# Binding an outer membrane protein from Granulibacter bethesdensis

Target sequence: MQTMTRVDRNGFDRTGRFRSFGQRMAGILSVAGLLLLTACFHHPAQNYFIFFAPDASQPKADSLPILKVAVTYAKDHPDQNIIVVGYTDPVGSAKDNHDLSEERADTIRKDLIKAGIPQARITARGHGQTQPEWNNQESRRVEIRFEHP

Starting binder sequence: PAKLRLLIIDVEEVKDVLKELGLPLLAAAEKVVLFLDEEPGSPNIFFIGYTKDGKPFAGSTITEEQYEAIKNKAKNIEVIEKEVN

Predicted complex (target, then binder):
């Protein structure tokens, strides 16, 4: 029987692993470990989700206010680069899904540029269809991911 | 194996906290689902807001402070756990 519950039973809440995660990494890291940390942690500084109807390359109207929030965040954090990733549900061919995900990402990229975000800060790409744990409605999205400076 | 935990919360329970946290768009949602990705090496906390029809319309990552504030206000939380390969 493992006594690993000492950490869990010593007052850490369910997110205590989250806080102690950084502590544990700091205890063992070297320069090489720092490089592995950045590779293992594609944890964005912020991520916003914009949703789309089936086959649409324009965002759903009710997602537009969150796009405005993402623009405000982008202006408040000019040192953060932006990765825009488009996704589709699995319906249809892989090629059509990749093309649609590219179109979705490009639409959002253009919206960010129109809002005054420098093009040089933005990389946009299509992922195609998403992973199985996302249902079809959730899979029809663009993620606006902000990188740490 | 990674675990994904979903906390399904009626927005009415947390509406005022959502507004105070700078998330007023979601205060108009019917339900908010908080996603805690417990995958080793990459824990993420985010939410998706759903309409009455069950359609997602907005989402973002949140800080641990924001997550705790929402979780602590909610009275009725439906929890779903899934293992992800």
């Amino acid at each position: 029987m493992q006594t690993m519950t000492r950490v869990d039973r010593n007052g850490f809440d369910r997110t205590g692993r989250f806080r102690s995660f950084g502590q544990r990494m700091a205890g063992i890291l070297s320069v090489a470990g720092l490089l592995l940390l950045t590779a293992c942690f594609h944890h964005p500084a912020q991520n916003y989700f914009i949703f789309f109807a089936p086959d649409a390359s324009q965002p759903k109207a009710d997602s537009l206010p969150i796009l405005k929030v993402a623009v405000t965040y982008a202006k408040d954090h000019p040192d953060q680069n932006i990765i825009v990733v488009g996704y589709t549900d699995p319906v249809g061919s892989a090629k059509d899904n990749h093309d649609l995900s590219e179109e979705r990402a490009d639409t959002i990229r253009k919206d960010l540029i129109k809002a005054g975000i420098p093009q040089a800060r933005i990389t946009a790409r299509g992922h195609g269809q998403t992973q199985p744990e996302w249902n079809n409605q959730e899979s029809r999205r663009v993620e606006i991911r902000f990188e740490h400076p | 194996p990674a675990k994904l935990r979903l906390l399904i919360i009626d927005v009415e329970e947390v509406k005022d906290v959502l507004k105070e946290l700078g998330l007023p768009l979601l205060a108009a949602a019917e339900k908010v689902v908080l996603f805690l990705d417990e995958e080793p090496g990459s824990p993420n906390i985010f939410f998706i807001g759903y309409t009455k029809d069950g359609k997602p319309f907005a989402g973002s990552t949140i800080t641990e402070e924001q997550y705790e504030a929402i979780k602590n206000k909610a009275k009725n939380i439906e929890v779903i756990e899934k293992e992800v390969n």

All structures here were modeled, and every effect on binding is a prediction drawn from them rather than a measurement.

## Trial 1

The binder received tyrosine in place of Ser60 and phenylalanine in place of Tyr67. Ser60, on strand 4, lay against target Tyr48, while Tyr67, on helix 2, had no steady target contact.

The variant ranked worse than the starting sequence, which remained the parent sequence. No reliable bound arrangement emerged, and the effects of the two changes could not be separated.

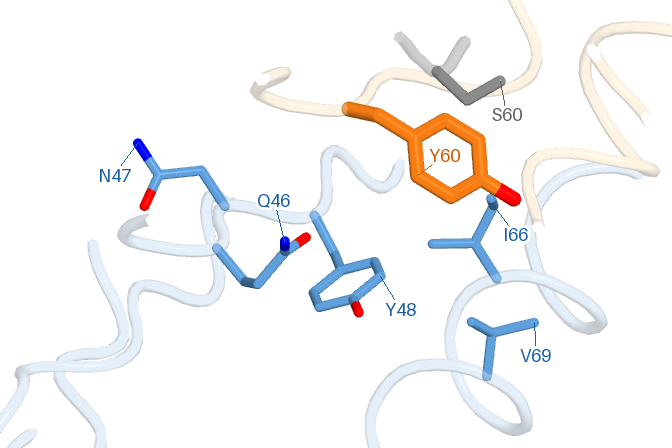
Tyrosine (new side chain, orange) in place of Ser60 (old side chain, gray), with target residues including Tyr48 and Ile66 in blue. In every panel, a dashed line is a polar contact in that particular model; the text goes by what most predictions agree on, which may be fewer bonds.

## Trial 2

Aspartate was put in place of Glu39, a loop residue without a regular target partner, and histidine in place of Gly59. On strand 4, Gly59 shared a backbone-to-backbone hydrogen bond with target Phe49.

The pair was predicted to be strongly deleterious, and the binder could not be placed with confidence. Closely paired backbones may leave little room for a histidine ring, although that change was not tested alone.

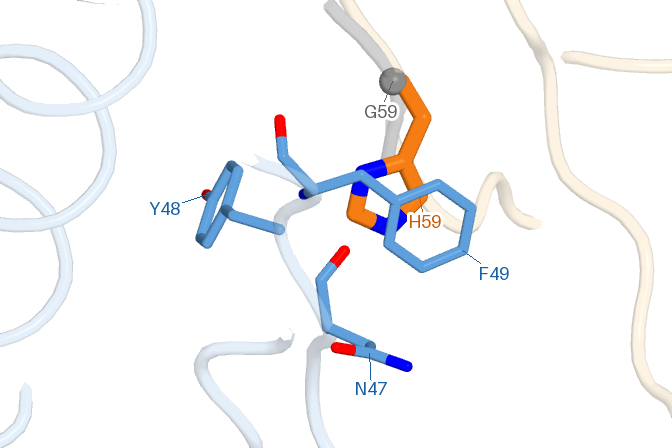
Histidine in place of Gly59, overlaid on the parent complex beside target Asn47, Tyr48 and Phe49.

## Trial 3

Strand 4 took valine in place of Pro56 and histidine in place of Thr61. Pro56 touched target Phe51, Gln137 and Glu138, and its backbone hydrogen-bonded to target Lys60. Thr61 used both backbone and side chain to hydrogen-bond with target Gln46 and Asn47.

This variant scored far below the parent sequence and gave no trustworthy complex. Losing either proline's compact ring or threonine's short hydroxyl-bearing side chain could have been responsible.

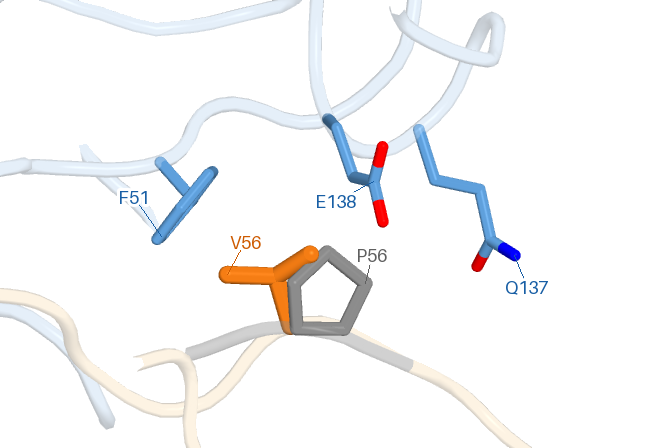
Valine in place of Pro56, overlaid on the parent complex beside target Phe51, Gln137 and Glu138.

## Trial 4

The only change was valine in place of Phe46, a strand 3 residue that rested against target Phe49 and Trp134.

The variant was predicted to bind far more weakly. Its position on the target was uncertain, but valine was probably too small to cover two aromatic rings as phenylalanine had.

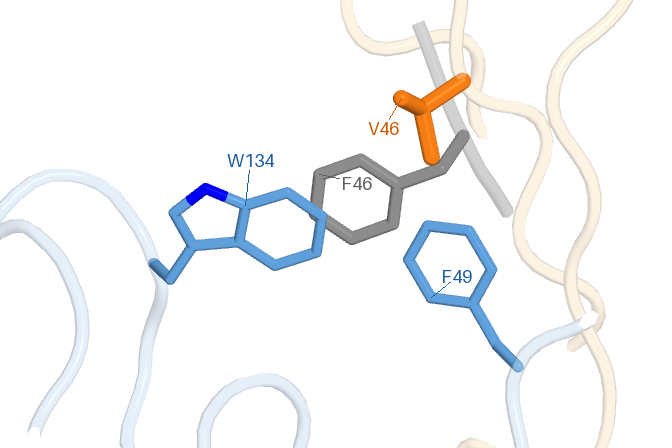
Valine in place of Phe46, with target Phe49 and Trp134.

## Trial 5

Arginine was introduced in place of Asp37, which sat on strand 2 without consistently touching the target.

The variant ranked far better and became the parent sequence. The binder shifted, and Arg37 formed a salt bridge with target Glu133. A long, positive side chain likely suited this acidic neighbor, which aspartate may have repelled.

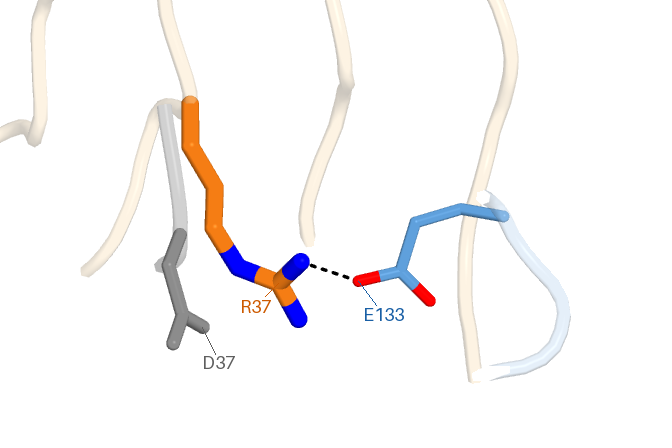
Arginine in place of Asp37, with target Glu133.

## Trial 6

Leucine was tried in place of Arg37, the strand 2 partner of target Glu133.

The change was predicted to be highly deleterious. Leu37 made no lasting target contact, the binder moved, and the backbone of its Gly54 lost a hydrogen bond to target Gln137. Since both leucine and aspartate fell well short of arginine, the salt bridge itself appeared to matter, beyond simply removing a negative charge.

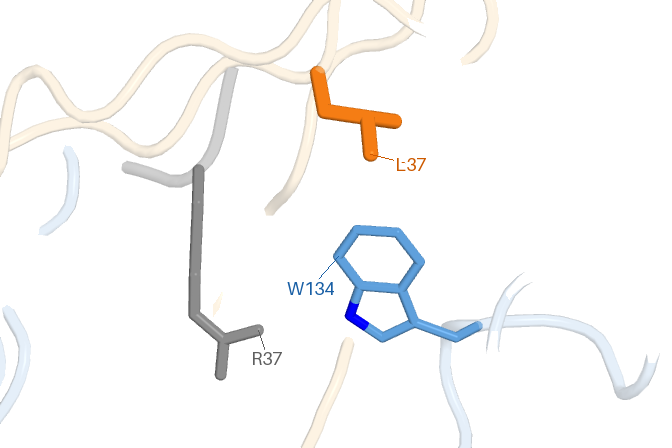
Leucine in place of Arg37 near target Trp134, with the parent binder superimposed.

## Trial 7

Strand 3 received asparagine in place of Ile48, which nestled among target Phe49, Phe51, Trp134 and Glu138.

The result ranked far worse than the parent sequence, with no dependable binding geometry. A polar amide probably matched this largely aromatic patch poorly, because burying it costs hydrogen bonds to water.

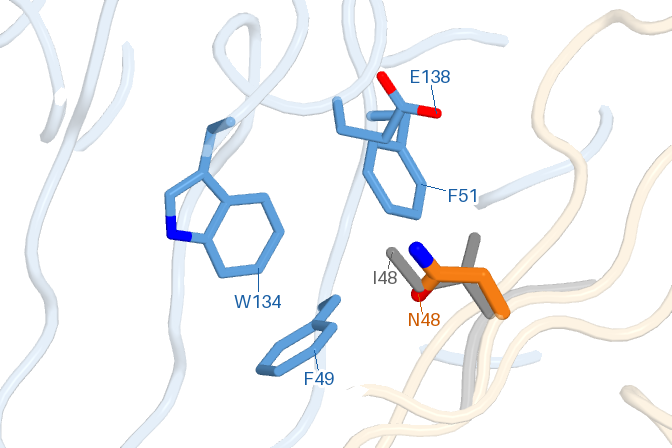
Asparagine in place of Ile48, overlaid on the parent complex beside target Phe49, Phe51, Trp134 and Glu138.

## Trial 8

This trial combined isoleucine in place of Ala58 with phenylalanine in place of Lys82. Ala58, on strand 4, met target Ile66, and Lys82, on strand 5, grazed target Glu133.

Predicted binding was much weaker, and the modeled complex was unreliable. The branched isoleucine may have crowded the interface, or the binder may have missed a positive charge near Glu133.

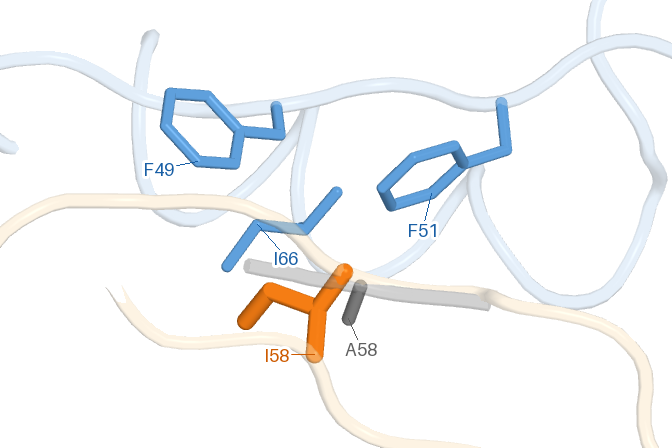
Isoleucine in place of Ala58, overlaid on the parent complex beside target Phe49, Phe51 and Ile66.

## Trial 9

Threonine went in place of Ile48, the strand 3 residue contacting target Phe49, Phe51, Trp134 and Glu138.

The variant scored far below the parent sequence and could not be positioned reliably. Threonine branches like isoleucine but is smaller and polar. Together with the asparagine result, this suggested that the aromatic patch needed hydrophobic bulk.

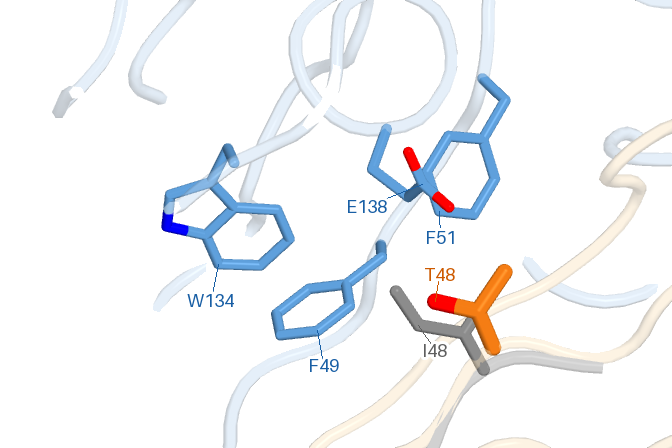
Threonine in place of Ile48, overlaid on the parent complex beside target Phe49, Phe51, Trp134 and Glu138.

## Trial 10

The changes were glycine in place of Asn44 and arginine in place of Lys55. Asn44, in a loop, had no stable target contact, while Lys55, on strand 4, brushed target Lys60 and Gln137.

The combination ranked worse. In a shifted complex, Arg55 formed a salt bridge with target Asp62 but also approached the positive Lys60. Repulsion may have offset the new attraction, or glycine may have loosened the loop.

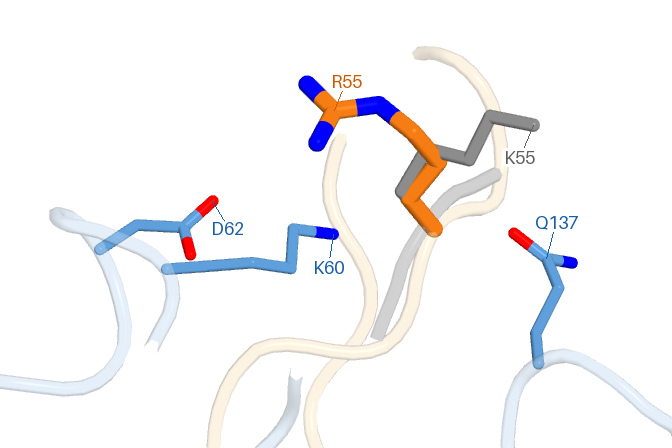
Arginine in place of Lys55, with target Lys60, Asp62 and Gln137.

## Trial 11

Arginine in place of Leu25 accompanied valine in place of Arg37. The loop residue Leu25 leaned on target Pro65 and Ile66, and Arg37 paired with target Glu133.

Together they were predicted to be severely deleterious, and no convincing complex resulted. Valine cannot form a salt bridge, which, judging from Trial 6, might alone explain the loss. A charge facing the hydrophobic side of the target helix may have added to it.

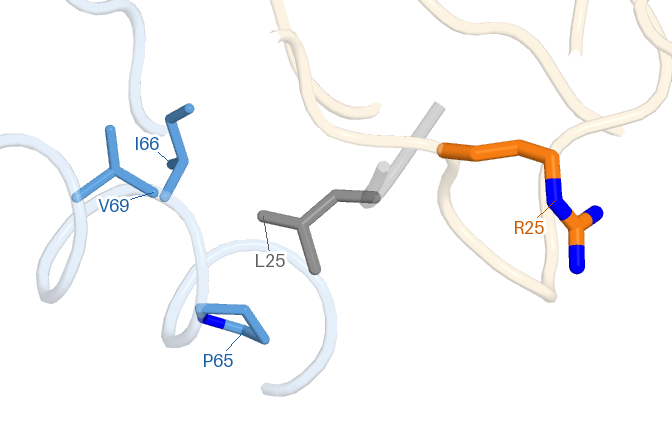
Arginine in place of Leu25, overlaid on the parent complex beside target Pro65, Ile66 and Val69.

## Trial 12

Tyrosine was placed on strand 4 in place of Phe57, which touched target Asp62 and hydrogen-bonded through its backbone to target Ser63.

This variant scored below the parent sequence. Tyr57 kept both interactions, and the binder moved so that its Asn44 met target His43. These contacts did not explain the decline.

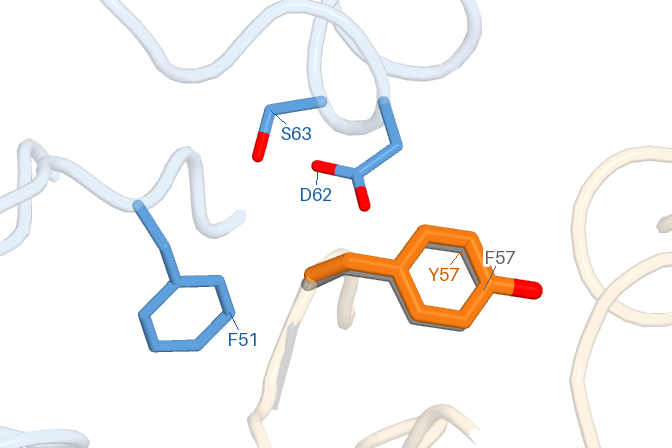
Tyrosine in place of Phe57 near target Phe51, Asp62 and Ser63, with the parent binder superimposed.

## Trial 13

The binder carried tyrosine in place of Ala58, whose methyl group sat against target Ile66.

It was predicted to bind more weakly. Tyr58 still reached Ile66, but the binder settled differently. As Trial 8 had hinted, this part of strand 4 probably fitted best with a small side chain.

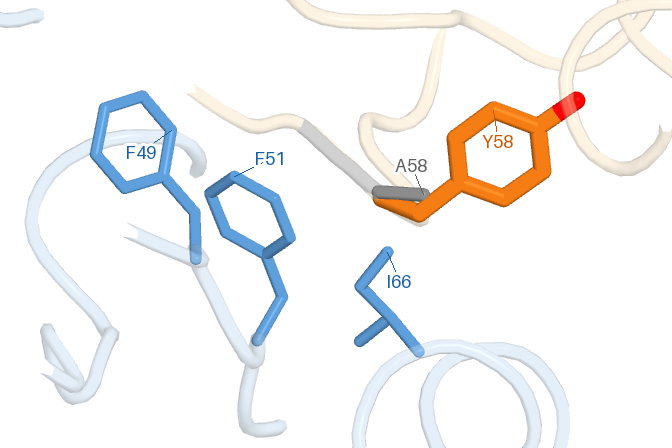
Tyrosine in place of Ala58 near target Phe49, Phe51 and Ile66, with the parent binder superimposed.

## Trial 14

Helix 2 received aspartate in place of Glu64, which made no persistent contact with the target.

The variant ranked far worse. Asp64 also lacked a target partner, yet the binder shifted and its Gly54 lost the hydrogen bond to target Gln137. Aspartate favors helices less than glutamate does, so an indirect effect on the binder's fold was plausible.

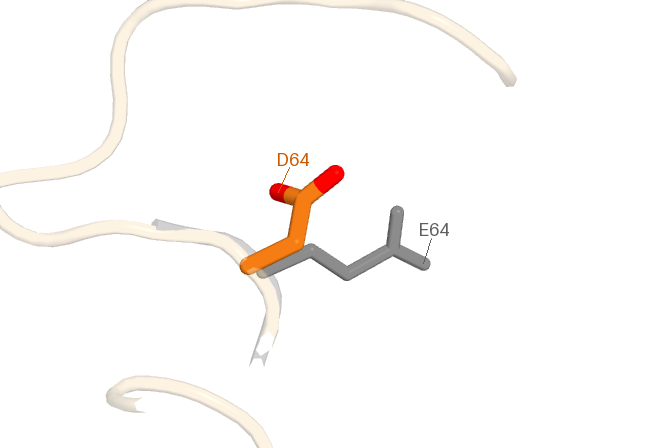
Aspartate in place of Glu64, with the parent binder superimposed and no target residue close enough to show.

## Trial 15

Phenylalanine in place of Gly49 was paired with glutamine in place of Ser60. Gly49, on strand 3, had no steady target contact, and Ser60 adjoined target Tyr48.

The variant scored far above the parent sequence and replaced it. Gln60 stayed against Tyr48, while the binder's new Phe49 made no consistent target contact. The binder repositioned, its Pro24 taking over from Leu25 against target Ile66. Glutamine may have covered Tyr48 better, or phenylalanine may have filled space within the binder, but neither was tested alone.

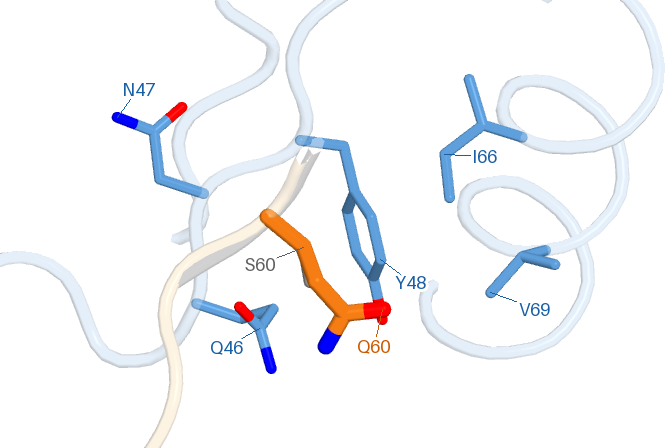
Glutamine in place of Ser60 near target Tyr48, Ile66 and Val69, with the parent binder superimposed.

## Trial 16

Tyrosine was put in place of Gln60, the neighbor of target Tyr48, and phenylalanine in place of Tyr67, which had no regular target contact from helix 2.

The pair was predicted to bind much more weakly. Tyr60 still touched Tyr48, and Phe67 found no partner. A shift brought binder Pro24 against target Val69 and binder Ile48 against target Glu138, so the contacts offered no clear explanation. The same two residues had ranked worse in Trial 1, but their effects were never separated.

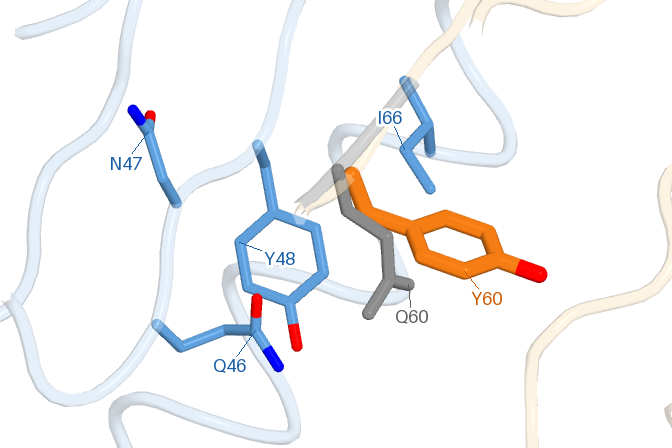
Tyrosine in place of Gln60 near target Gln46, Asn47, Tyr48 and Ile66, with the parent binder superimposed.

## Trial 17

The binder took arginine in place of Phe47 and leucine in place of Glu64. Phe47, on strand 3, only skimmed target Phe49, and Glu64, on helix 2, had no stable target contact.

The changes were predicted to be beneficial, and both were kept. Arg47 lay against target Phe49, while Leu64 gained no partner. As the binder shifted, its Leu6 and Val33 met target Trp134, its Pro24 moved from target Ile66 to Val69, and its Phe46 left target Phe49 and Trp134. Arginine can interact favorably with aromatic rings, and leucine, unlike aspartate, suits helices, so either could have helped.

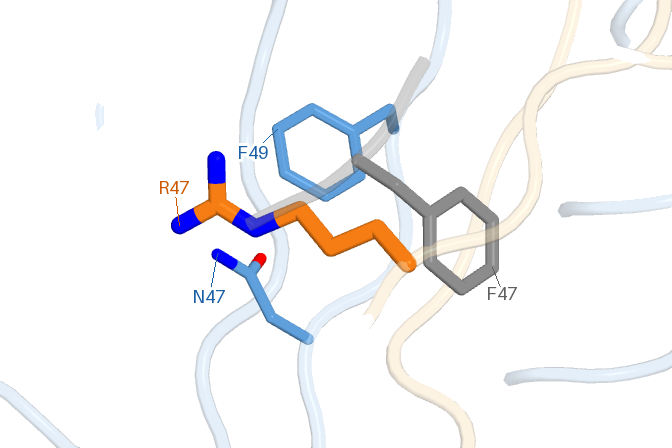
Arginine in place of Phe47, with target Asn47 and Phe49.

## What the target wants from a binder

The best design came from Trial 17. It carried Arg37, Arg47, Phe49, Gln60 and Leu64, had a confidently modeled interface, and was predicted to bind far more tightly than the starting sequence.

Final binder sequence: PAKLRLLIIDVEEVKDVLKELGLPLLAAAEKVVLFLREEPGSPNIFRIFYTKDGKPFAGQTITLEQYEAIKNKAKNIEVIEKEVN

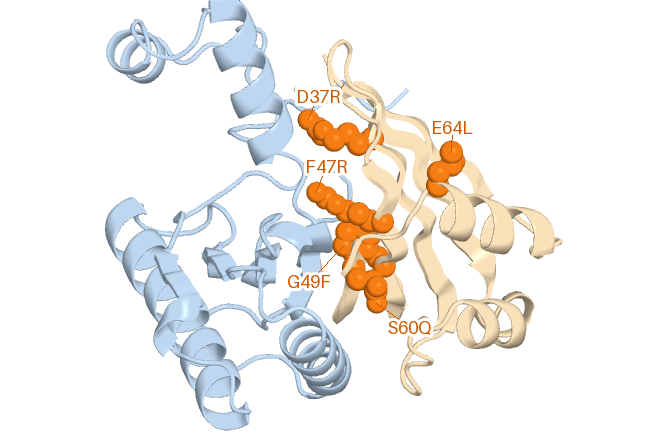
The final complex, with the target pale blue, the binder pale orange and side chains that differ from the start as orange spheres.

The predictions favored a binder strand paired with the target's own, with binder Gly59 and Thr61 supplying hydrogen bonds to target Gln46, Asn47 and Phe49. Along that strand they preferred phenylalanine to tyrosine at 57 and a small residue at 58. Support for Pro56, Gly59, Gln60 and Thr61 came only from their contacts and from paired changes.

They also favored hydrophobic cover for target Phe49, Phe51 and Trp134. Binder Phe46 and Ile48 provided much of it early on, when smaller or polar replacements scored far lower. In the final model, binder Phe49 touched all three rings, with Leu6, Val33, Phe35, Arg47 and Pro56 sharing the patch. Beside it, the clearest single gain came from the long, positive Arg37 opposite target Glu133.

The predictions argued against giving up that salt bridge, placing polar residues at binder position 48, enlarging position 58, combining Tyr60 with Phe67, or putting aspartate at helical position 64, even though it made no steady contact with the target.